# Fitting a minibinder to the loops of a DUF1905 protein

How does a helical binder grip a surface made largely of loops? The site on this target, a DUF1905 domain-containing protein from Actinomycetes, mixes aromatic rings, charged side chains and stretches of exposed backbone. A binder has to cover the greasy parts without stranding polar groups away from water.

The target sequence is: MRFTFTNELWRWAARRELWTFVTLSPEADDQIVAMVGDMTNGWGSIRVDARVGQTSFRTSIFPAGDQGAYVLPVKRAVRDAEGLELGVRVTAEIVLVDF

The starting minibinder, 94 residues long, is: SEAMRILAKVFGLMMSADDKAAKKFSSYLSQLLGILGGNKEMVRLINELGSTYSKVRKVVKEKDSDKSEDKLFKYFAKLAETAQELAQAVEANQ

Each round makes one change to the baseline, the best design so far. All structures and outcomes are computed, not measured, with each effect drawn from a comparison of predicted interfaces.

## Along helix 4

Round 1 tests Ser68Leu in the binder's helix 4, and the change is predicted to be affinity-neutral. Serine only grazes target Trp19, while leucine rests against target Leu18, as binder Leu72 now does too. However, binder Val59 loses its backbone hydrogen bond to target Arg15, so gain and loss may cancel. Ser68 stays.

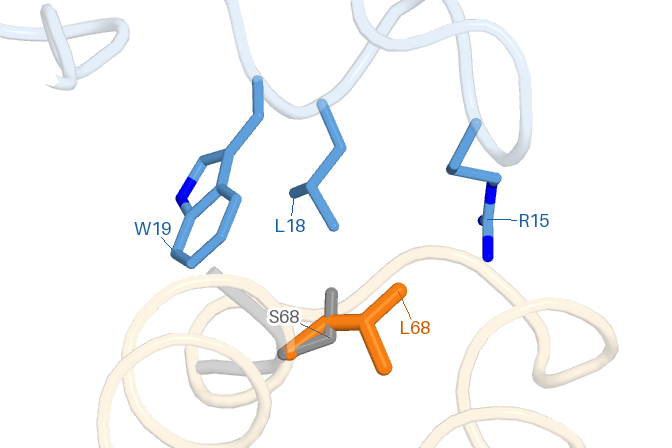
Ser68Leu near target Arg15, Leu18 and Trp19, with the old side chain gray, the new one orange and target residues blue. Throughout, dashed lines are the polar contacts of just the one model drawn; a bond that most other predictions lack is treated as absent in the text.

Round 2 makes Ala87Leu, farther along that helix, and predicted binding gets neither stronger nor weaker. Alanine already touches target Trp43. Leucine keeps that contact and reaches target Asn41, but binder Met4 comes off Trp43. The larger side chain seems merely to redistribute the packing, and Ala87 stays.

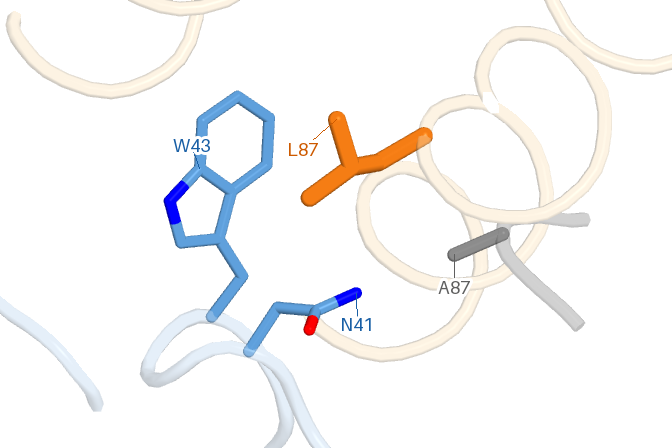
Ala87Leu beside target Asn41 and Trp43.

## Helix 1 and the target's Trp43 loop

Round 3 sets Phe11His, in helix 1, against the baseline: the variant is predicted to bind tighter. Both rings lie against target Trp43 and Pro63, but histidine also hydrogen-bonds to the Trp43 backbone. Its ring nitrogens offer something phenylalanine lacks, a partner for a loop's polar main chain. Elsewhere, binder Met15 reaches target Ala64, and binder Glu69 forms a salt bridge with target Arg79. His11 joins the baseline.

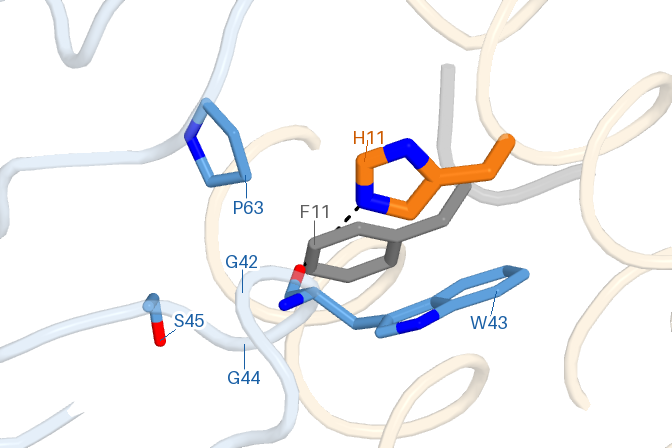
Phe11His with target Gly42, Trp43, Gly44, Ser45 and Pro63.

In round 4, the His11Ile variant is expected to bind less strongly. Isoleucine still meets target Trp43 and Pro63, but its hydrocarbon side chain cannot make the hydrogen bond. This suggests that hydrophobic contact alone does not make the most of the position. His11 is kept.

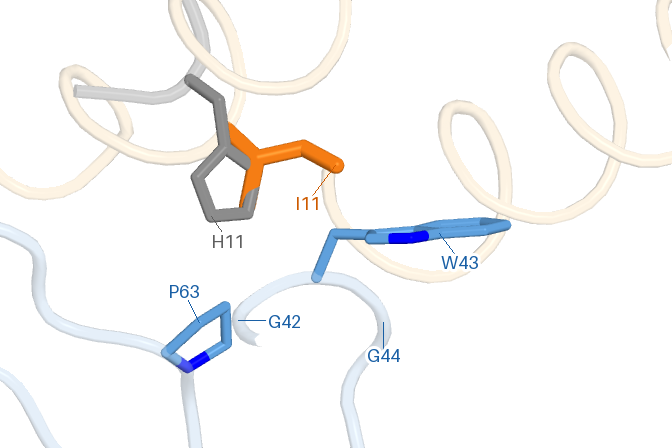
His11Ile with target Gly42, Trp43, Gly44 and Pro63.

## The aromatic patch and its charged border

Round 5 brings Leu72Tyr to helix 4, an affinity-reducing change in the modelled complex. Tyrosine lies against target Trp12 and Trp19, just as leucine does. Around it, binder Phe73 and Ala77 gain contact with target Phe62 while binder Met15 loses it. Binder Ala17 also leaves target Trp12, and the salt bridge to target Arg79 breaks. The bulkier ring may unsettle its neighbours without finding a new partner itself. Leu72 stays.

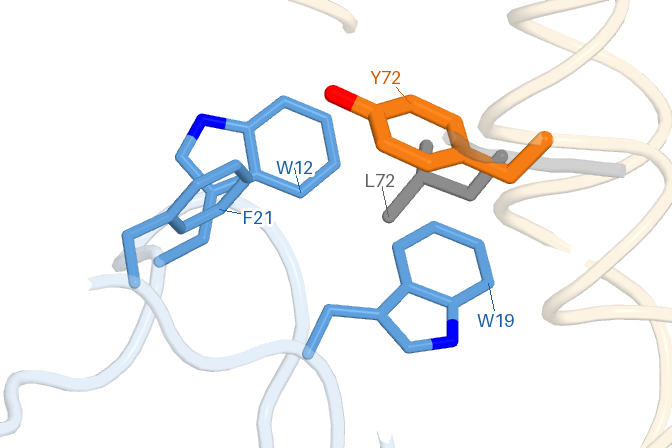
Leu72Tyr among target Trp12, Trp19 and Phe21.

Round 6 changes the next residue, Phe73Trp, and the computed effect is that binding gets far weaker. Phenylalanine nestles against target Phe21, Pro73 and Lys75. With tryptophan, the prediction cannot place the binder reliably, so there are no new contacts to read. The double ring may simply be too large for the space. The change is dropped.

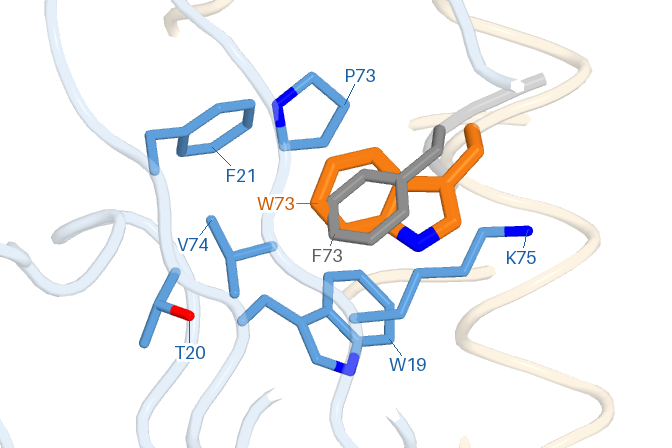
Phe73Trp with target Trp19, Phe21, Pro73 and Lys75.

Round 7 compares Glu69Gln, also in helix 4, with the baseline: the two are predicted to bind about the same. Glutamate touches target Trp19, Lys75 and Arg76, hydrogen-bonds to the Arg76 backbone and pairs with Arg79. Neutral glutamine retains only the Trp19 contact, amid mixed packing shifts elsewhere. The contacts do not readily explain so small an effect, although exposed salt bridges often contribute little because water competes for them. Glu69 stays.

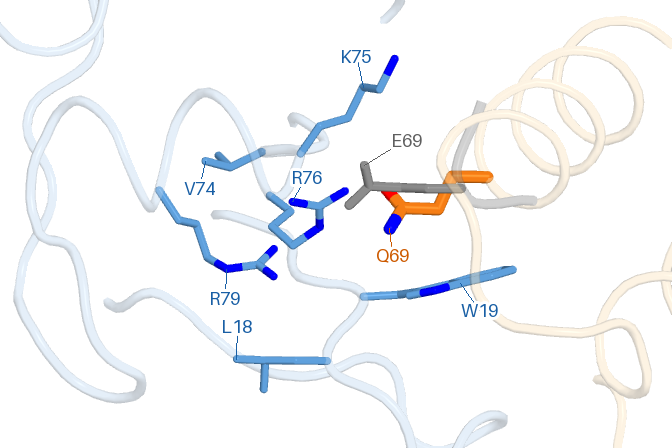
Glu69Gln near target Trp19, Lys75, Arg76 and Arg79.

Round 8 puts Glu62Trp in the binder loop before helix 4, and the variant is expected to bind less strongly. Neither side chain makes lasting contact with the target. Farther away, binder Gln84 gains a hydrogen bond, binder Ala77 and Gln88 lose theirs, and binder Met15 leaves target Phe62. Any cause is presumably indirect, perhaps an altered loop shape. Glu62 is kept.

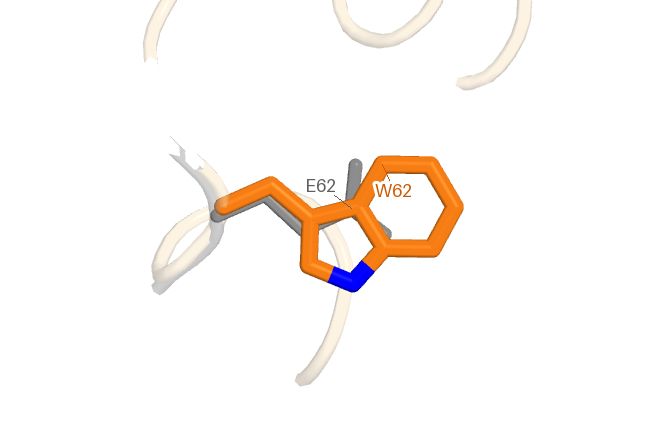
Glu62Trp, with no target residue close enough to be drawn.

## Around target Ser45 and Phe62

Round 9 tries Ala80Thr in helix 4, a change predicted to reduce affinity. Alanine sits against target Gly44 and Ser45. Threonine touches target Gly44 and Pro63 and hydrogen-bonds to the backbone and side chain of Ser45. Yet binder Ala77 loses its own backbone bond to that serine, binder Met15 leaves target Phe62, and the bridge to target Arg79 goes. New hydrogen bonds may not pay when they displace existing contacts. The baseline is unchanged.

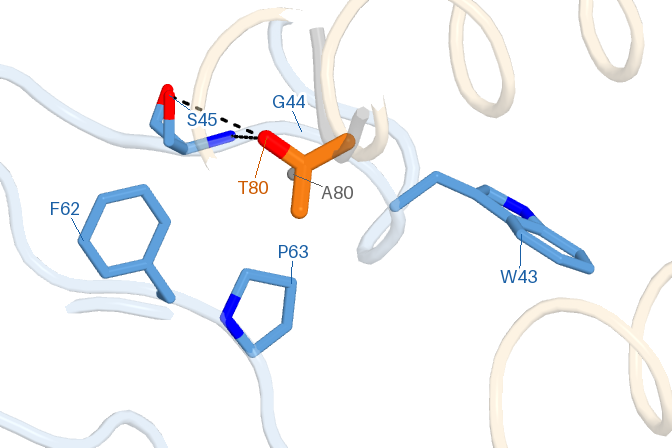
Ala80Thr with target Gly44, Ser45, Phe62 and Pro63.

Round 10 makes Met15Phe in the loop after helix 1, and the expected effect is weaker binding. The backbone hydrogen bond to target Trp12 survives, but methionine's packing against target Phe21, Phe62 and Ala64 disappears. A flexible, unbranched side chain can probably follow this uneven surface where a rigid ring cannot. Met15 stays.

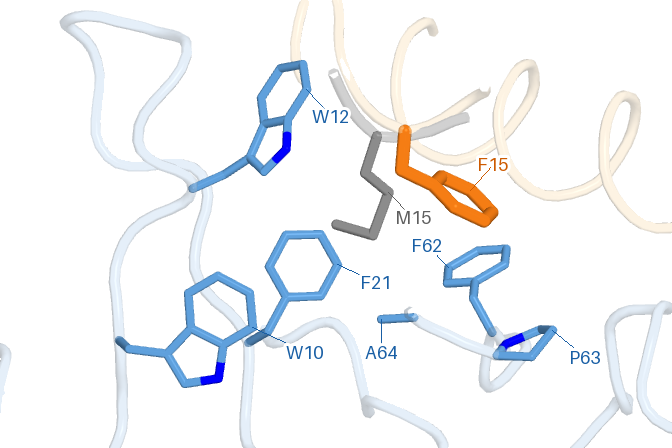
Met15Phe near target Trp12, Phe21, Phe62 and Ala64.

Round 11 weighs Ala80Tyr against the baseline: the variant binds tighter in the prediction. Tyrosine keeps alanine's contacts with target Gly44 and Ser45 and extends to Phe62 and Pro63, while binder Met15 trades target Phe62 for Val71. Binder Ala77 and Gln88 lose hydrogen bonds, but the broad ring plausibly repays that cost by covering hydrophobic surface, including the target Phe62 that threonine does not reach. Tyr80 is carried forward.

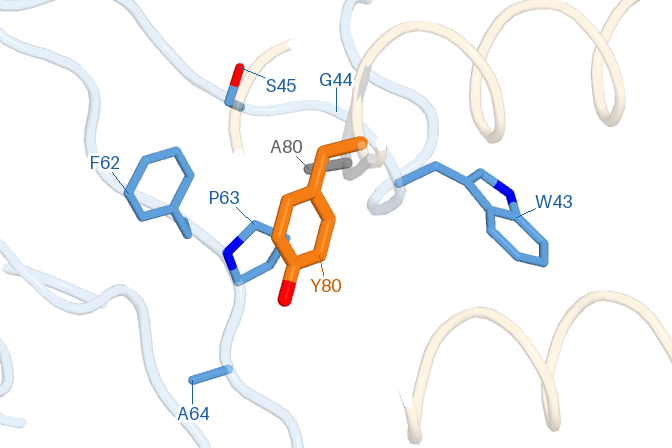
Ala80Tyr with target Gly44, Ser45, Phe62 and Pro63.

In round 12, the Phe73Leu variant is expected to bind more strongly. Leucine holds on to target Pro73 and Lys75 and exchanges Phe21 for Trp19 and Phe62. Binder Phe76 now also meets target Trp19, and binder Tyr80 hydrogen-bonds to the backbone of target Pro63, though some contacts go, including the bridge to target Arg79. Taken with the tryptophan result, this suggests that a smaller hydrophobic residue lets the helix settle better. Leu73 enters the baseline.

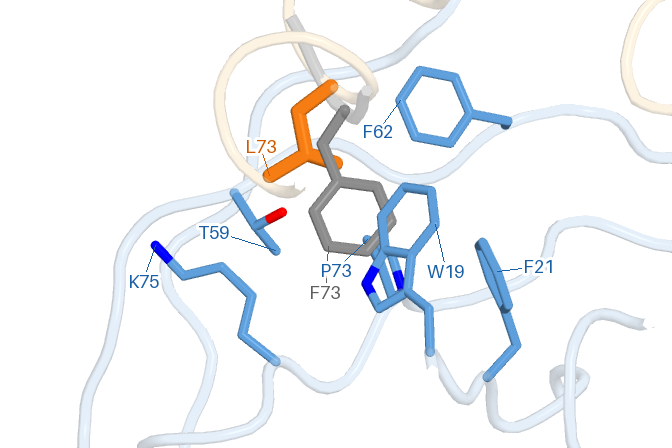
Phe73Leu among target Trp19, Phe21, Phe62, Pro73 and Lys75.

## The target loop from Met39 to Ser45

Round 13 tests Gln84Ile in helix 4, which is computed to be affinity-neutral. Both side chains touch target Thr40, Trp43 and Gly44, but isoleucine gives up glutamine's hydrogen bond to the backbone of target Met39. Packing gained elsewhere, such as binder Ala17 against target Trp12, may make up the difference. Gln84 stays.

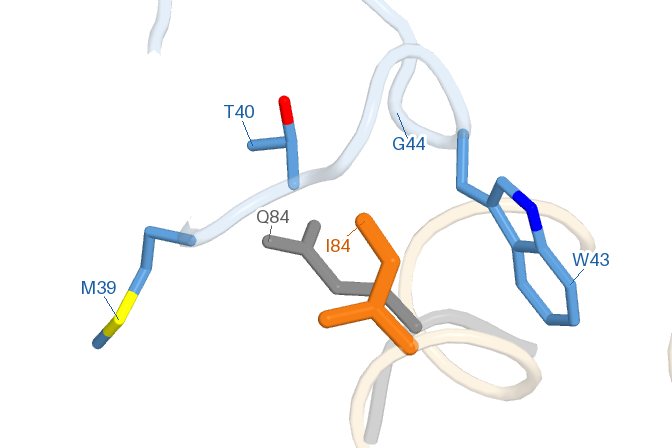
Gln84Ile beside target Met39, Thr40, Trp43 and Gly44.

Round 14 makes Glu81Asp, about a helical turn away, and predicted binding gets stronger. Glutamate has no settled partner on the target, whereas aspartate hydrogen-bonds to the backbone and side chain of target Ser45. Binder Gln84 moves its hydrogen bond from target Met39 to Gly44, and binder Tyr80 loses its bond to target Pro63. Since the charge is the same, geometry is the likely cause: the shorter, less mobile side chain seems to hold its carboxylate where the serine can use it. Asp81 is adopted.

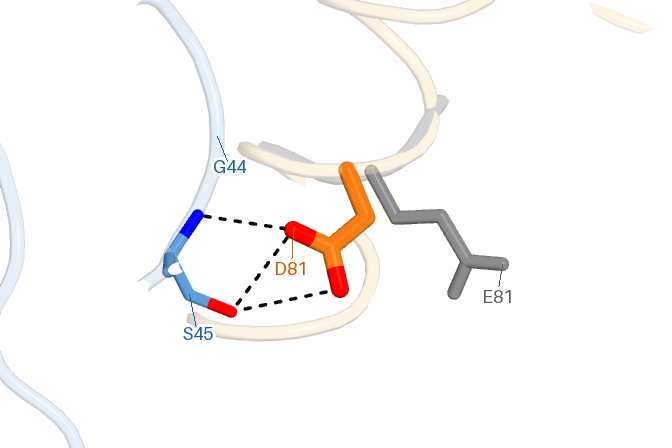
Glu81Asp beside target Gly44 and Ser45.

Round 15 returns to helix 1 to compare His11Ala with the baseline: the variant is predicted to bind more weakly. Alanine still touches target Trp43, but it neither bonds to that residue's backbone nor reaches target Pro63. As with phenylalanine and isoleucine, the result points to the value of combining packing with a polar group here. His11 remains.

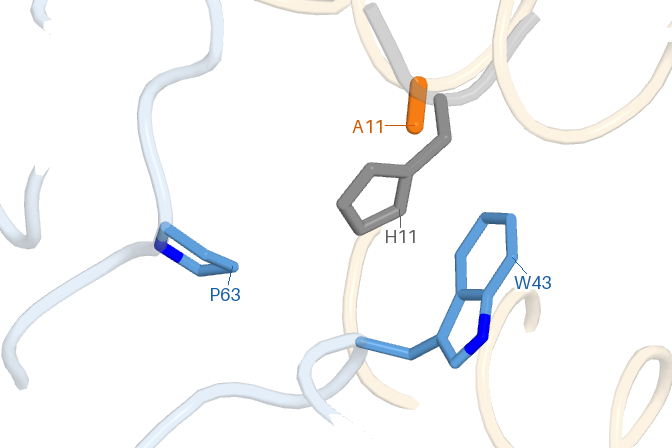
His11Ala with target Trp43 and Pro63.

In round 16, the Gln84Ala variant is expected to bind about as strongly as the baseline. Trimming the side chain removes its packing and hydrogen bond at target Gly44. Alanine still touches target Trp43, however, and its backbone bonds to target Asn41. Together with the isoleucine result, this implies that the glutamine amide is dispensable. With no clear gain, Gln84 stays.

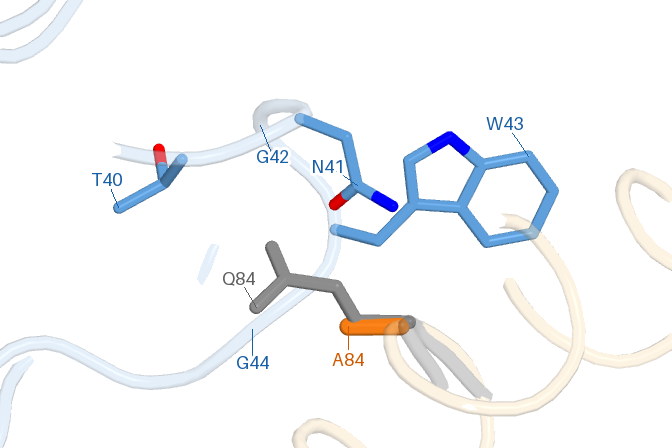
Gln84Ala along target Thr40, Asn41, Gly42, Trp43 and Gly44.

Round 17 tries Ala87Gly, an affinity-neutral change in the modelled complex. Without alanine's methyl group against target Trp43, the position only brushes that ring and target Thr40. Binder Met4 picks up target Thr40, and binder Gln84 bonds to the target backbone at Thr40 and Asn41 instead of Gly44. Neither adding nor removing bulk matters much, so position 87 appears peripheral. Ala87 is kept.

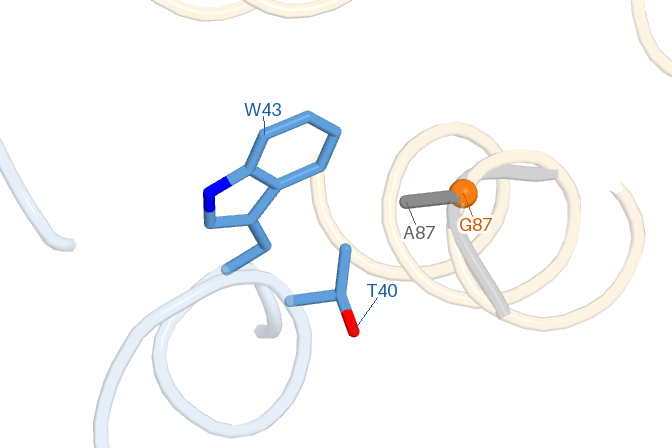
Ala87Gly near target Thr40 and Trp43.

## Target Lys75 and Arg76

Round 18 makes Asp66Glu near the start of helix 4, and binding is predicted to get neither stronger nor weaker. In this baseline, aspartate scarcely reaches target Arg76, while the longer glutamate forms a salt bridge with target Lys75. The cost of taking water from the charges and restraining flexible side chains may absorb the benefit. Asp66 stays.

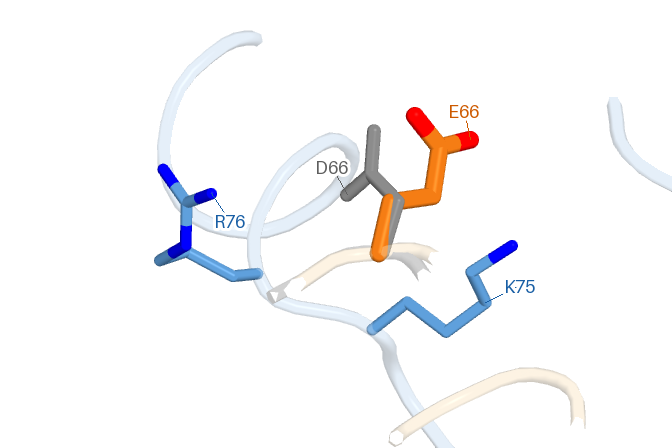
Asp66Glu with target Lys75 and Arg76.

## The whole interface

The best design overall is the baseline from round 14, carrying Phe11His, Phe73Leu, Ala80Tyr and Glu81Asp. It is predicted to bind far better than the starting design, and its interface is modelled with confidence.

Its sequence is: SEAMRILAKVHGLMMSADDKAAKKFSSYLSQLLGILGGNKEMVRLINELGSTYSKVRKVVKEKDSDKSEDKLLKYFAKLYDTAQELAQAVEANQ

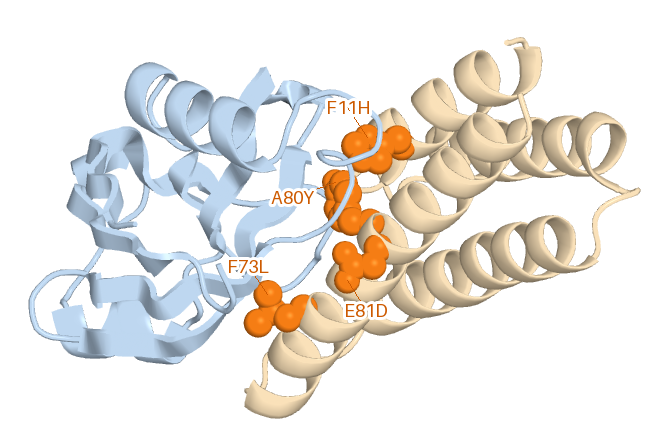
The final complex, with the target pale blue, the binder pale orange and the side chains that differ from the start as orange spheres.

## What this target wants from a binder

Along the target's loop from Trp43 to Ser45, the predictions favor well-placed polar groups supported by packing. Binder position 11 does best with histidine, which both packs and bonds to the loop backbone, and position 81 prefers short aspartate to glutamate. At position 80 they favor tyrosine, whose ring spans from that loop to target Phe62 and Pro63.

Over the target's aromatic patch of Trp12, Trp19, Phe21 and Phe62, the predictions favor moderately sized hydrophobic side chains: methionine at binder position 15 and leucine at 72 and 73, alongside binder Phe76, which is never varied. Binder positions 66, 68, 69, 84 and 87 tolerate the changes tried, even when a salt bridge or hydrogen bond comes or goes.

The predictions argue against a purely nonpolar residue at binder position 11, threonine at 80, tryptophan in the loop at 62, and bulky rings at 15, 72 and especially 73. At this site, an added contact seems worthwhile only when it outweighs whatever it displaces.